Client: The target is a DUF5405 domain-containing protein from Erwiniaceae, possibly just one domain of it. Its sequence is: MLSINETHDISVAKNGDYVLSRMVWRIAEGKRTRVTEVIAIYKSEVLLTRDLIGDCVGIADYKKEISDLDQLSDIYGRLLIGCQEIFSVLSPLREQRITEYKIRMRQEEKRAKASKGGAI

The starting minibinder, 91 residues long, is: MLKKMLDAFQRIIRFILDLIDNLLDDDDDISDEDRKMAKEFAKIFKEKGMDEAAEFLESIVNGPSGGVDASAGFEMVVQFAKELLKLLRKL

Modelled complex:
């Protein structure tokens, strides 16, 4: 799990899919706590990046942190480079988990066939 | 004004990201409408002297699908955003 923009986390699921999460505030027992909430799961780095940047820009706009086009361009550039860096770090982990997932699915398929078929 | 420009900038970037995602997939299918819009943007960028952005869009419209890795695509989008900002400032 790698954080970006201090508002979102990117991670890899056991099947190799990318998971986009958002940090949100929750009220529990009269106190605000910061929790991570899964937004969506993606097979594509590009679609995750599209939705992440849109969400981050929306947050920055709501906070009035975008006052001119230079600031908007800076946010987009920084987030795109940040996503590229995160996916570079996560790519080996994703490849490992895709491989492990394929192996597990084959073993489960073999066991299911052996259980059903009985003899051969 | 700024809100409208922010919305326009985001729509254009989201469109470009969707095109790049199609290039990462094996099966093609830039729709006829998306192809038409990419041609329109390429013409505008060429008229404004944004040759790199125009060449990117022309390669998408005229080239085969597939063959662009995500790292190259992200770099293209960063450069594209910088060129698009220059265009918006002239407006």
């Amino acid at each position: 799990m790698l954080s970006i923009n201090e508002t979102h986390d990117i991670s890899v699921a056991k099947n190799g899919d990318y998971v986009l999460s958002r940090m949100v505030w929750r009220i529990a027992e009269g106190k605000r706590t910061r929790v991570t909430e899964v937004i969506a799961i993606y097979k594509s780095e590009v679609l995750l990046t599209r939705d992440l940047i849109g969400d981050c820009v929306g947050i920055a706009d709501y906070k009035k942190e975008i006052s001119d086009l230079d600031q908007l361009s800076d946010i987009y550039g920084r987030l795109l480079i940040g996503c590229q860096e995160i996916f570079s770090v996560l790519s080996p982990l994703r490849e490992q988990r895709i491989t492990e997932y394929k192996i597990r699915m084959r073993q489960e398929e073999k066991r299911a066939k052996a259980s059903k078929g009985g003899a051969i | 004004m700024l809100k409208k420009m922010l919305d326009a900038f985001q729509r254009i970037i989201r469109f470009i990201l969707d095109l790049i995602d199609n290039l990462l997939d094996d099966d093609d299918d830039i729709s006829d409408e998306d192809r038409k819009m990419a041609k329109e943007f390429a013409k505008i960028f060429k008229e404004k002297g944004m040759d790199e952005a125009a060449e990117f869009l022309e390669s998408i419209v005229n080239g085969p699908s597939g063959g662009v890795d995500a790292s190259a695509g992200f770099e293209m989008v960063v450069q594209f955003a910088k060129e698009l900002l220059k265009l918006l400032r002239k407006l």

Where does it sit?

Consultant: Binder helices 1 and 4 lie against a mostly helical site, running from target Ser44 to Phe87. Every structure and binding effect here is computed, not measured. Each trial alters the best design so far, called the template.

Client: In binder helix 1, Gln10 rests on target Tyr76; in helix 4, Arg89 forms a salt bridge with target Asp70. Is p.Gln10Arg/p.Arg89Tyr a weaker or stronger partner?

Consultant: Weaker, the prediction says, with no reliable pose. Tyrosine lacks the charge for that bridge, but either substitution could be responsible. The template stays.

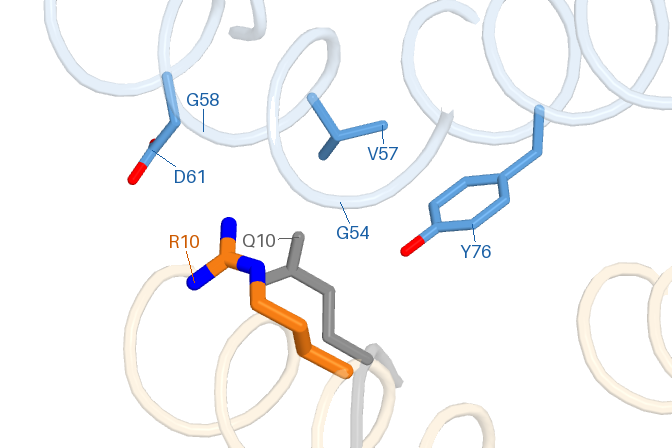
Binder p.Gln10Arg near target Val57, Asp61 and Tyr76, with the old side chain gray, the new one orange and target residues blue. Only one of the repeated predictions is pictured each time, with dashes for its possible hydrogen bonds; a bond that most other predictions lack is treated as absent in the text.

Client: Binder Ile13 also meets target Tyr76, while Phe74, in helix 4, contacts target Val46, Thr49, Cys83, Gln84 and Phe87. How would binding shift with p.Ile13Val/p.Phe74Leu?

Consultant: It would likely weaken, and the binder's placement becomes uncertain. Both side chains shrink, perhaps leaving hydrophobic surface uncovered. Neither is kept.

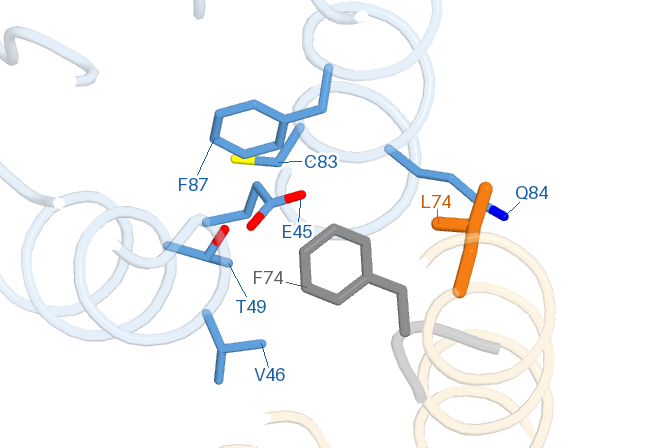
Binder p.Phe74Leu, overlaid on the template's pose, among target Val46, Thr49, Cys83, Gln84 and Phe87.

Client: Binder Phe9 lies against target Leu72 and Tyr76. Does p.Phe9Leu/p.Arg89Lys, which also alters the partner of target Asp70, make a weaker binder?

Consultant: Yes, weaker in the model, with no trustworthy arrangement. Lysine preserves the charge, so I suspect the lost aromatic ring, though the pair cannot prove it. The template stands.

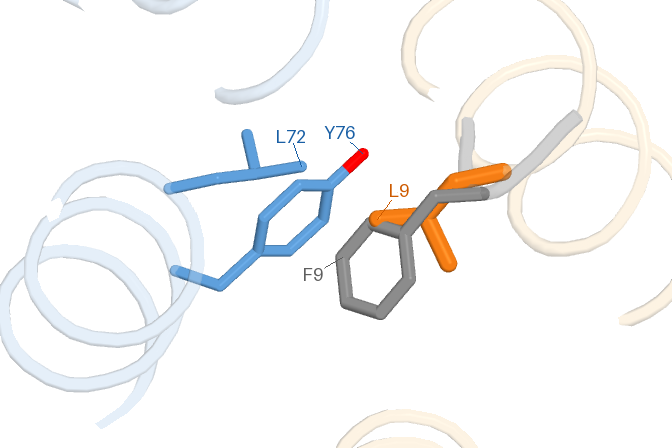
Binder p.Phe9Leu beside target Leu72 and Tyr76.

Client: Binder Val77 touches target Leu80, near the patch that Phe74 covers. Would p.Phe74Tyr/p.Val77Met hurt the grip?

Consultant: Yes, binding is predicted to weaken, and no dependable pose emerges. An added hydroxyl may suit that largely nonpolar patch poorly, or methionine may crowd Leu80. Both are dropped.

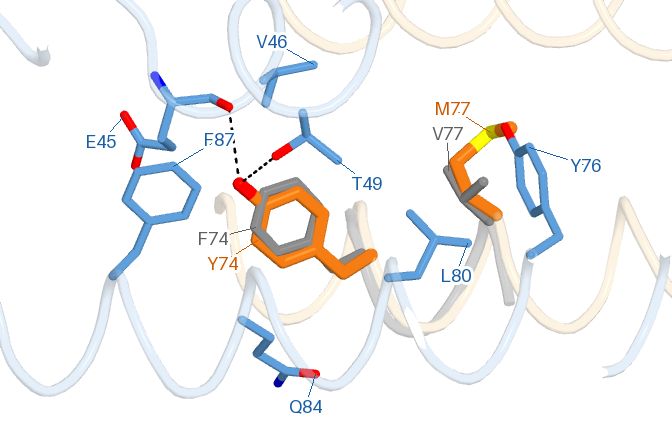
Binder p.Phe74Tyr/p.Val77Met near target Val46, Thr49, Leu80, Gln84 and Phe87.

Client: Early in helix 1, binder Leu2 leans on target loop residues Ser67 and Asp68. Is p.Leu2Val/p.Phe74Met, again changing the ring beside target Phe87, weaker or stronger?

Consultant: Weaker, it appears, and the model cannot place it confidently. Flexible methionine may substitute badly for a flat ring, and valine has less reach. The template is unchanged.

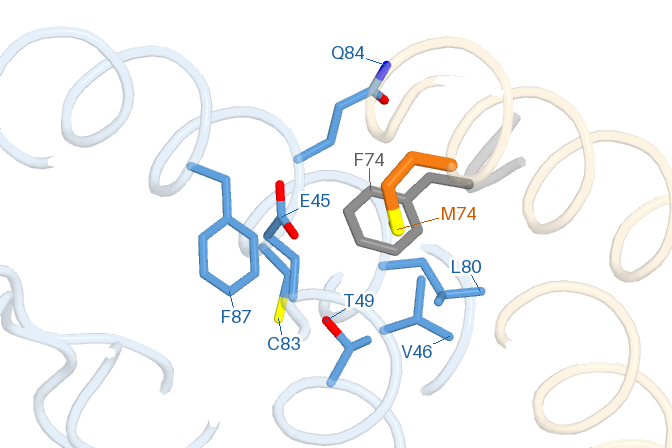
Binder p.Phe74Met, overlaid on the template's pose, among target Val46, Thr49, Leu80 and Phe87.

Client: How would binding shift with p.Phe74Tyr/p.Arg89Lys, altering the binder's contacts with target Phe87 and Asp70 together?

Consultant: It would probably weaken, again without a settled pose, so the pair is discarded. Leucine, methionine and tyrosine at position 74 all accompany losses. That suggests phenylalanine fits particularly well, although it never changes alone.

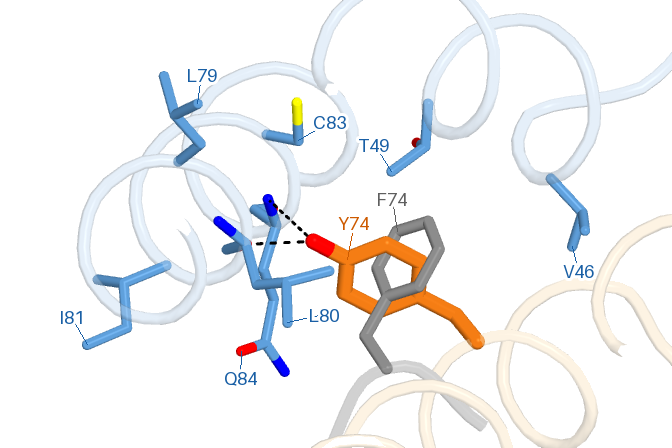
Binder p.Phe74Tyr near target Val46, Thr49, Leu80, Cys83 and Gln84.

Client: In helix 4, binder Ser71 hydrogen-bonds to target Gln84, and Leu85 contacts target Leu69 and Ser73. Does p.Ser71Asn/p.Leu85Val make a weaker binder?

Consultant: Not weaker; far stronger, by prediction, and it becomes the template. Asn71 keeps a backbone hydrogen bond to Gln84 and now nestles against it. Val85 retains Leu69 but leaves Ser73. Binder Leu6 and Phe9 gain contact with Leu69, and Phe9 with Ser73. The smaller valine may let helix 1 settle closer, but credit belongs to the pair.

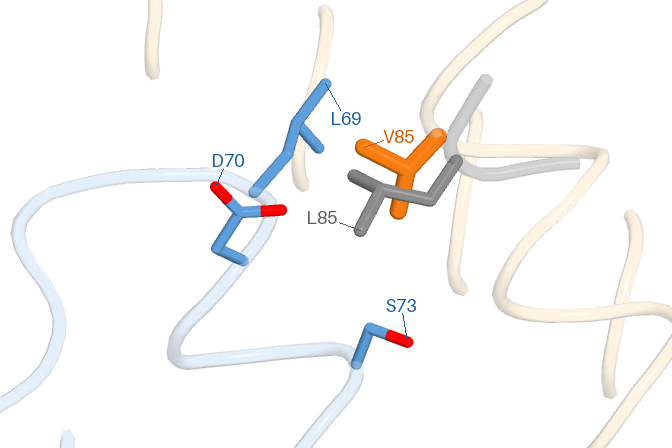
Binder p.Leu85Val beside target Leu69, Asp70 and Ser73.

Client: Further along helix 1, binder Ile20 grazes target Val46 and Leu24 rests against it. Would p.Ile20Ser/p.Leu24Phe hurt the grip?

Consultant: Yes, predicted binding falls sharply, with no credible pose. Serine might undermine the binder's own hydrophobic packing, or phenylalanine might be too bulky beside Val46. Neither carries forward.

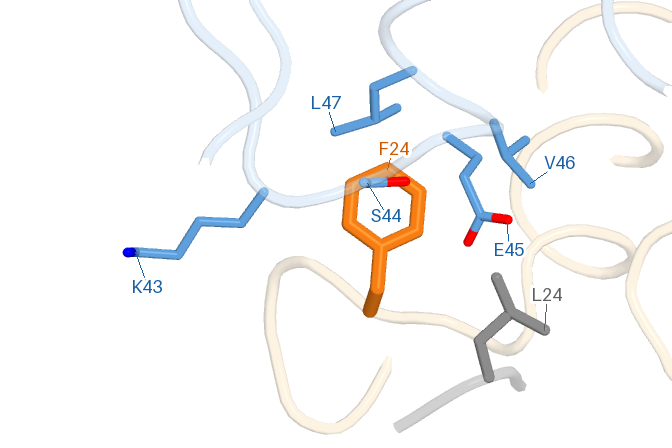
Binder p.Leu24Phe, overlaid on the template's pose, near target Ser44, Glu45, Val46 and Leu47.

Client: Binder Arg14 bridges to target Asp51 and lies against target Arg50, hydrogen-bonding to its backbone despite their like charges. Binder Asp18 bridges to Arg50. Is p.Arg14Asn/p.Asp18His weaker or stronger?

Consultant: Apparently neither, in the model, so the template stays. Asn14 still touches Arg50, while His18 finds no lasting partner. Relief from repulsion may offset the lost salt bridges, or those bridges may contribute little.

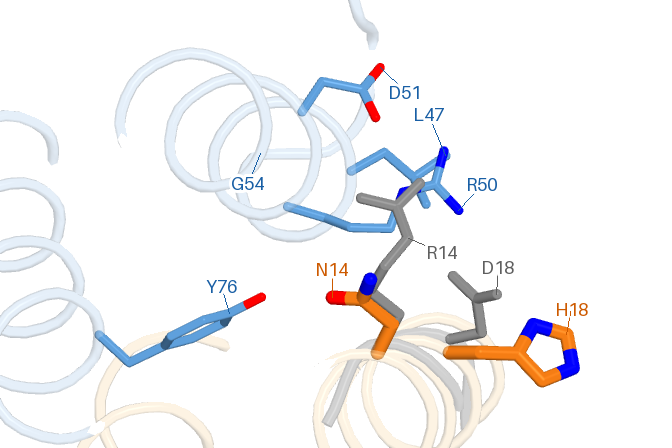
Binder p.Arg14Asn/p.Asp18His near target Leu47, Arg50 and Asp51.

Client: Binder Phe9 now spans target Leu69, Leu72, Ser73 and Tyr76, and Leu88, in helix 4, meets Leu69. How would binding shift with p.Phe9Leu/p.Leu88Ile?

Consultant: It would likely weaken greatly. Leu9 only brushes Leu72 and Tyr76, and binder Leu6 loses target Ile66 and Leu69. Ile88 extends its contacts to Ser73 and Tyr76, evidently without compensating. Both trials with Leu9 suggest the larger ring matters. The pair is dropped.

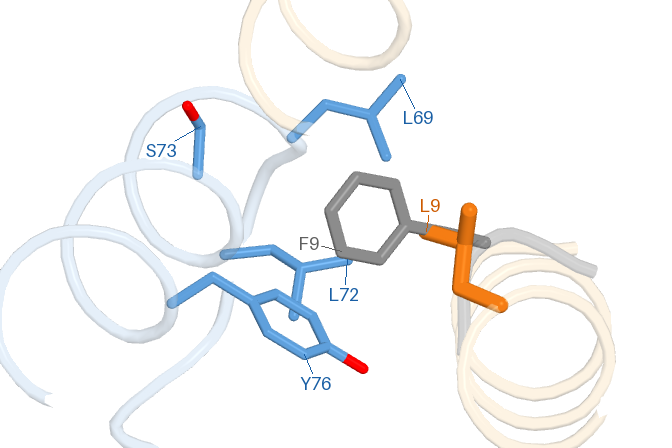
Binder p.Phe9Leu among target Leu69, Leu72, Ser73 and Tyr76.

Client: Binder Gln10 now touches target Leu72 and Tyr76, hydrogen-bonding to the latter, while Asp18 pairs with target Arg50. Does p.Gln10Ala/p.Asp18Thr make a weaker binder?

Consultant: Yes, the computed binding is weaker. Ala10 scarcely reaches Tyr76, and Thr18 trades the salt bridge for a hydrogen bond. Since an earlier variant tolerates losing that bridge, the shortened position 10 seems likelier to blame. The template holds.

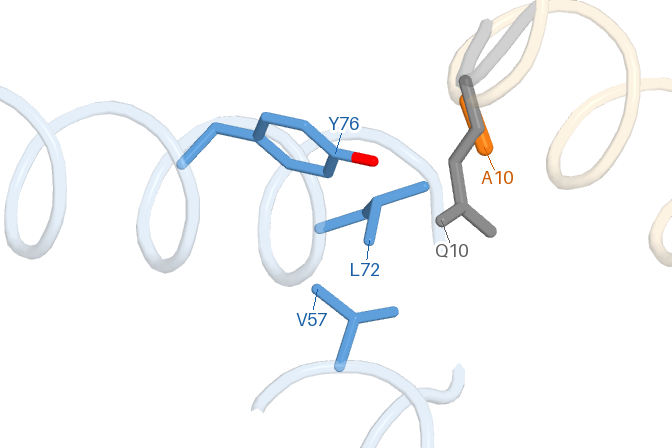
Binder p.Gln10Ala near target Val57, Leu72 and Tyr76.

Client: Binder Phe9 and Val85 share target Leu69, with Phe9 reaching across to Tyr76. Would p.Phe9His/p.Val85Trp hurt the grip?

Consultant: Yes, severely, according to the prediction. His9 keeps Leu72 and hydrogen-bonds to Tyr76 but loses Leu69 and Ser73. Trp85 spreads over target Asp68, Leu69 and Leu72, while binder Leu6 shifts from Ile66 and Leu69 toward Val57 and Asp61. Tryptophan may displace helix 1, and histidine may be too polar here. Neither stays.

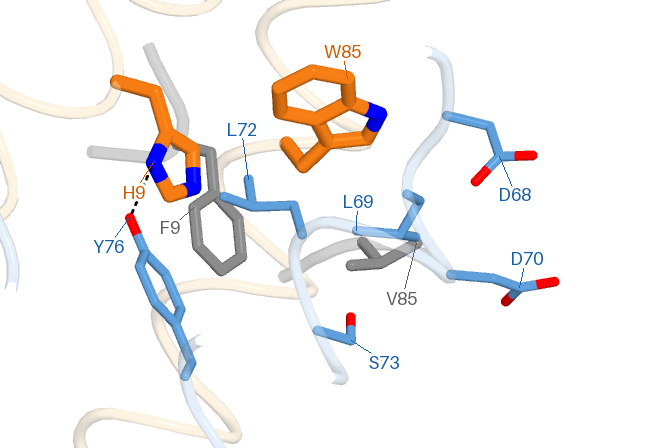
Binder p.Phe9His/p.Val85Trp near target Asp68, Leu69, Leu72, Ser73 and Tyr76.

Client: Binder Leu6 sits against target Ile66, Leu69 and Leu72, and Asp18 still bridges to target Arg50. Is p.Leu6Met/p.Asp18Asn weaker or stronger?

Consultant: Stronger, the model indicates, making it the new template. Met6 keeps Ile66 and Leu72, and Asn18 hydrogen-bonds to Arg50. Both Met6 and binder Phe9 are now off Leu69, so the contacts do not explain the gain, and neither substitution can claim it alone.

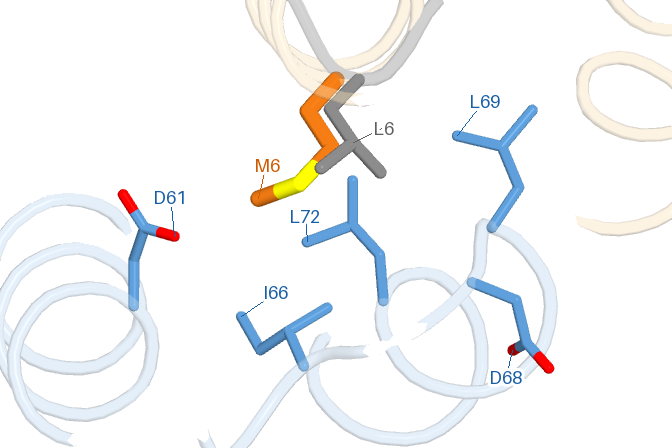
Binder p.Leu6Met near target Ile66, Leu69 and Leu72.

Client: Binder Glu75, in helix 4, hydrogen-bonds to target Gln84, and Ile20 skims target Val46. How would binding shift with p.Ile20Ala/p.Glu75Leu?

Consultant: It would probably weaken drastically, leaving the pose unresolved. Leucine's side chain cannot make that bond. This is also another large loss with a smaller residue at position 20, hinting that Ile20 supports the binder's fold. Both are dropped.

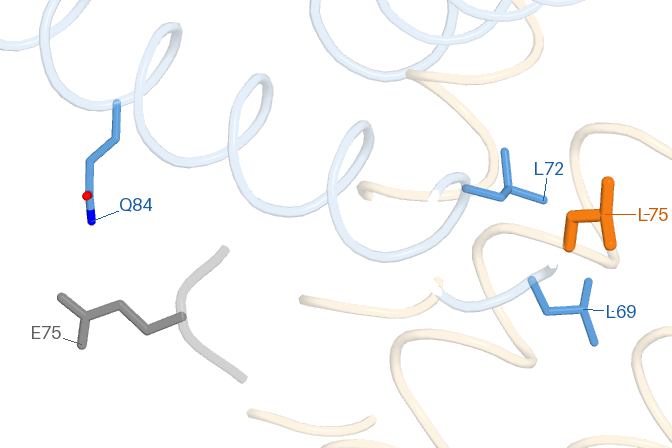
Binder p.Glu75Leu, overlaid on the template's pose, with target Leu69, Leu72 and Gln84.

Client: Binder Gln10 hydrogen-bonds to target Tyr76, and Arg89 pairs with target Asp70. Does p.Gln10Lys/p.Arg89Lys make a weaker binder?

Consultant: Not weaker, just about equivalent in the model, so the template remains. Lys10 leaves Tyr76 for target Leu72 and a salt bridge with Asp61, perhaps an even trade. Lys89 keeps the Asp70 bridge, which points toward the accompanying substitutions in its earlier trials.

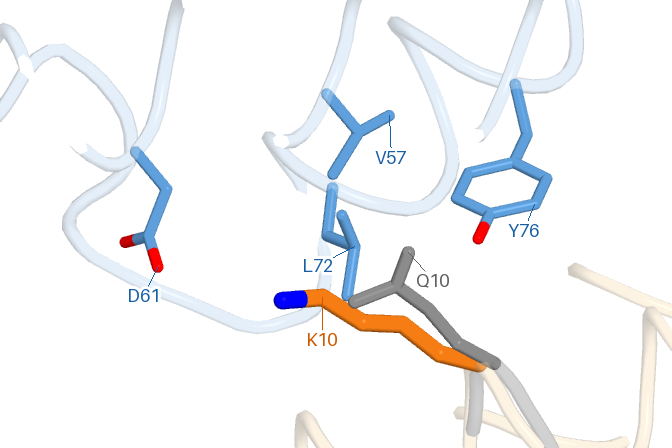
Binder p.Gln10Lys near target Val57, Asp61, Leu72 and Tyr76.

Client: Binder Lys3 has no persistent target contact in this template, while Glu75 bonds to target Gln84. Would p.Lys3Arg/p.Glu75Asp hurt the grip?

Consultant: No, predicted binding holds roughly steady, and the template stays. Arg3 bridges to target Asp61, and Asp75 keeps the hydrogen bond, though binder Asn71 no longer rests against Gln84. Both substitutions preserve charge, which may explain the tolerance.

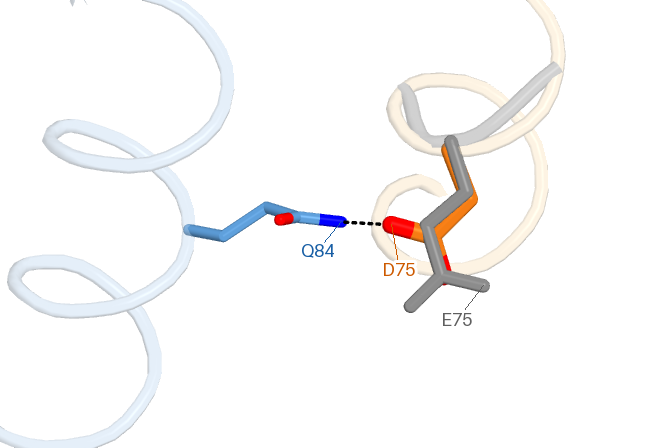
Binder p.Glu75Asp beside target Gln84.

Client: Binder Leu2 covers target Ser67, Asp68 and Leu69, and Leu17, midway along helix 1, meets target Val46 and Arg50. Is p.Leu2Tyr/p.Leu17Met weaker or stronger?

Consultant: Much weaker, the prediction says, so neither is kept. Met17 retains its neighbors and adds target Thr49, but Tyr2 makes no stable contact. Binder Met6 loses Ile66, and Glu75 loses its bond to Gln84, although Asn71 gains one. Tyrosine may fit the loop poorly and unsettle that end of the helix.

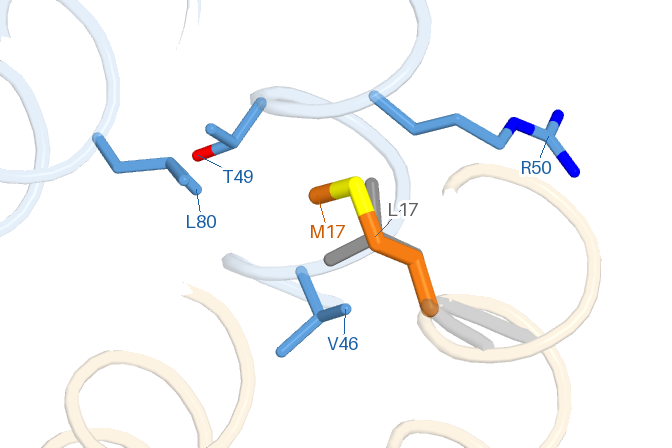
Binder p.Leu17Met near target Val46, Thr49, Arg50 and Leu80.

Client: Which design comes out best overall?

Consultant: The one carrying p.Leu6Met/p.Asp18Asn/p.Ser71Asn/p.Leu85Val, predicted to bind far better than the start, with a confidently modelled interface: MLKKMMDAFQRIIRFILNLIDNLLDDDDDISDEDRKMAKEFAKIFKEKGMDEAAEFLESIVNGPSGGVDANAGFEMVVQFAKELVKLLRKL

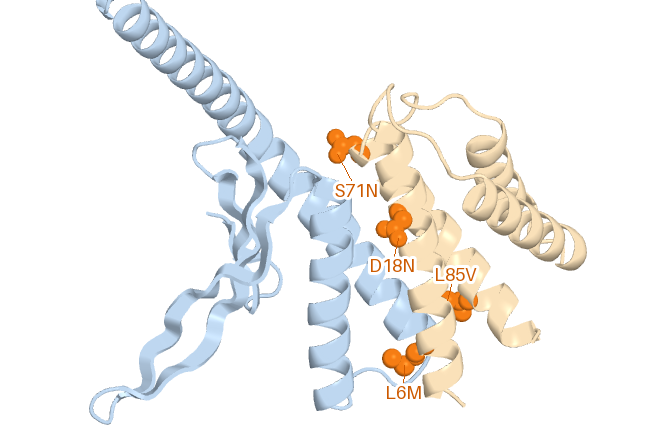
The final complex, with the target pale blue, the binder pale orange and side chains differing from the start as orange spheres.

Client: What does this target want from a binder?

Consultant: The predictions favor a hydrophobic center, with the caution that every substitution comes paired. Binder Phe9 covers target Leu72, Ser73 and Tyr76, while Phe74 covers target Val46, Thr49, Leu80, Gln84 and Phe87. Around them, the favored binder side chains are nonpolar and without rings: Leu2 and Met6 by the target's Ile66 loop, Ile13 on Tyr76, Leu17 and Leu24 on Val46, Val77 and Val78 on Leu80, and Val85 and Leu88 on Leu69.

At the edges, they favor hydrogen-bonding partners: binder Asn71 and an acidic residue at 75 for target Gln84, Asn18 for target Arg50, and glutamine or lysine at 10. Arginine or lysine at 89 suits target Asp70, while the salt bridges at binder 14 and 18 appear dispensable together.

The predictions argue against replacing Phe9 or Phe74, shrinking Gln10 or Ile20, stripping the charge from 75 or 89, and putting bulky rings at binder positions 2, 24 or 85.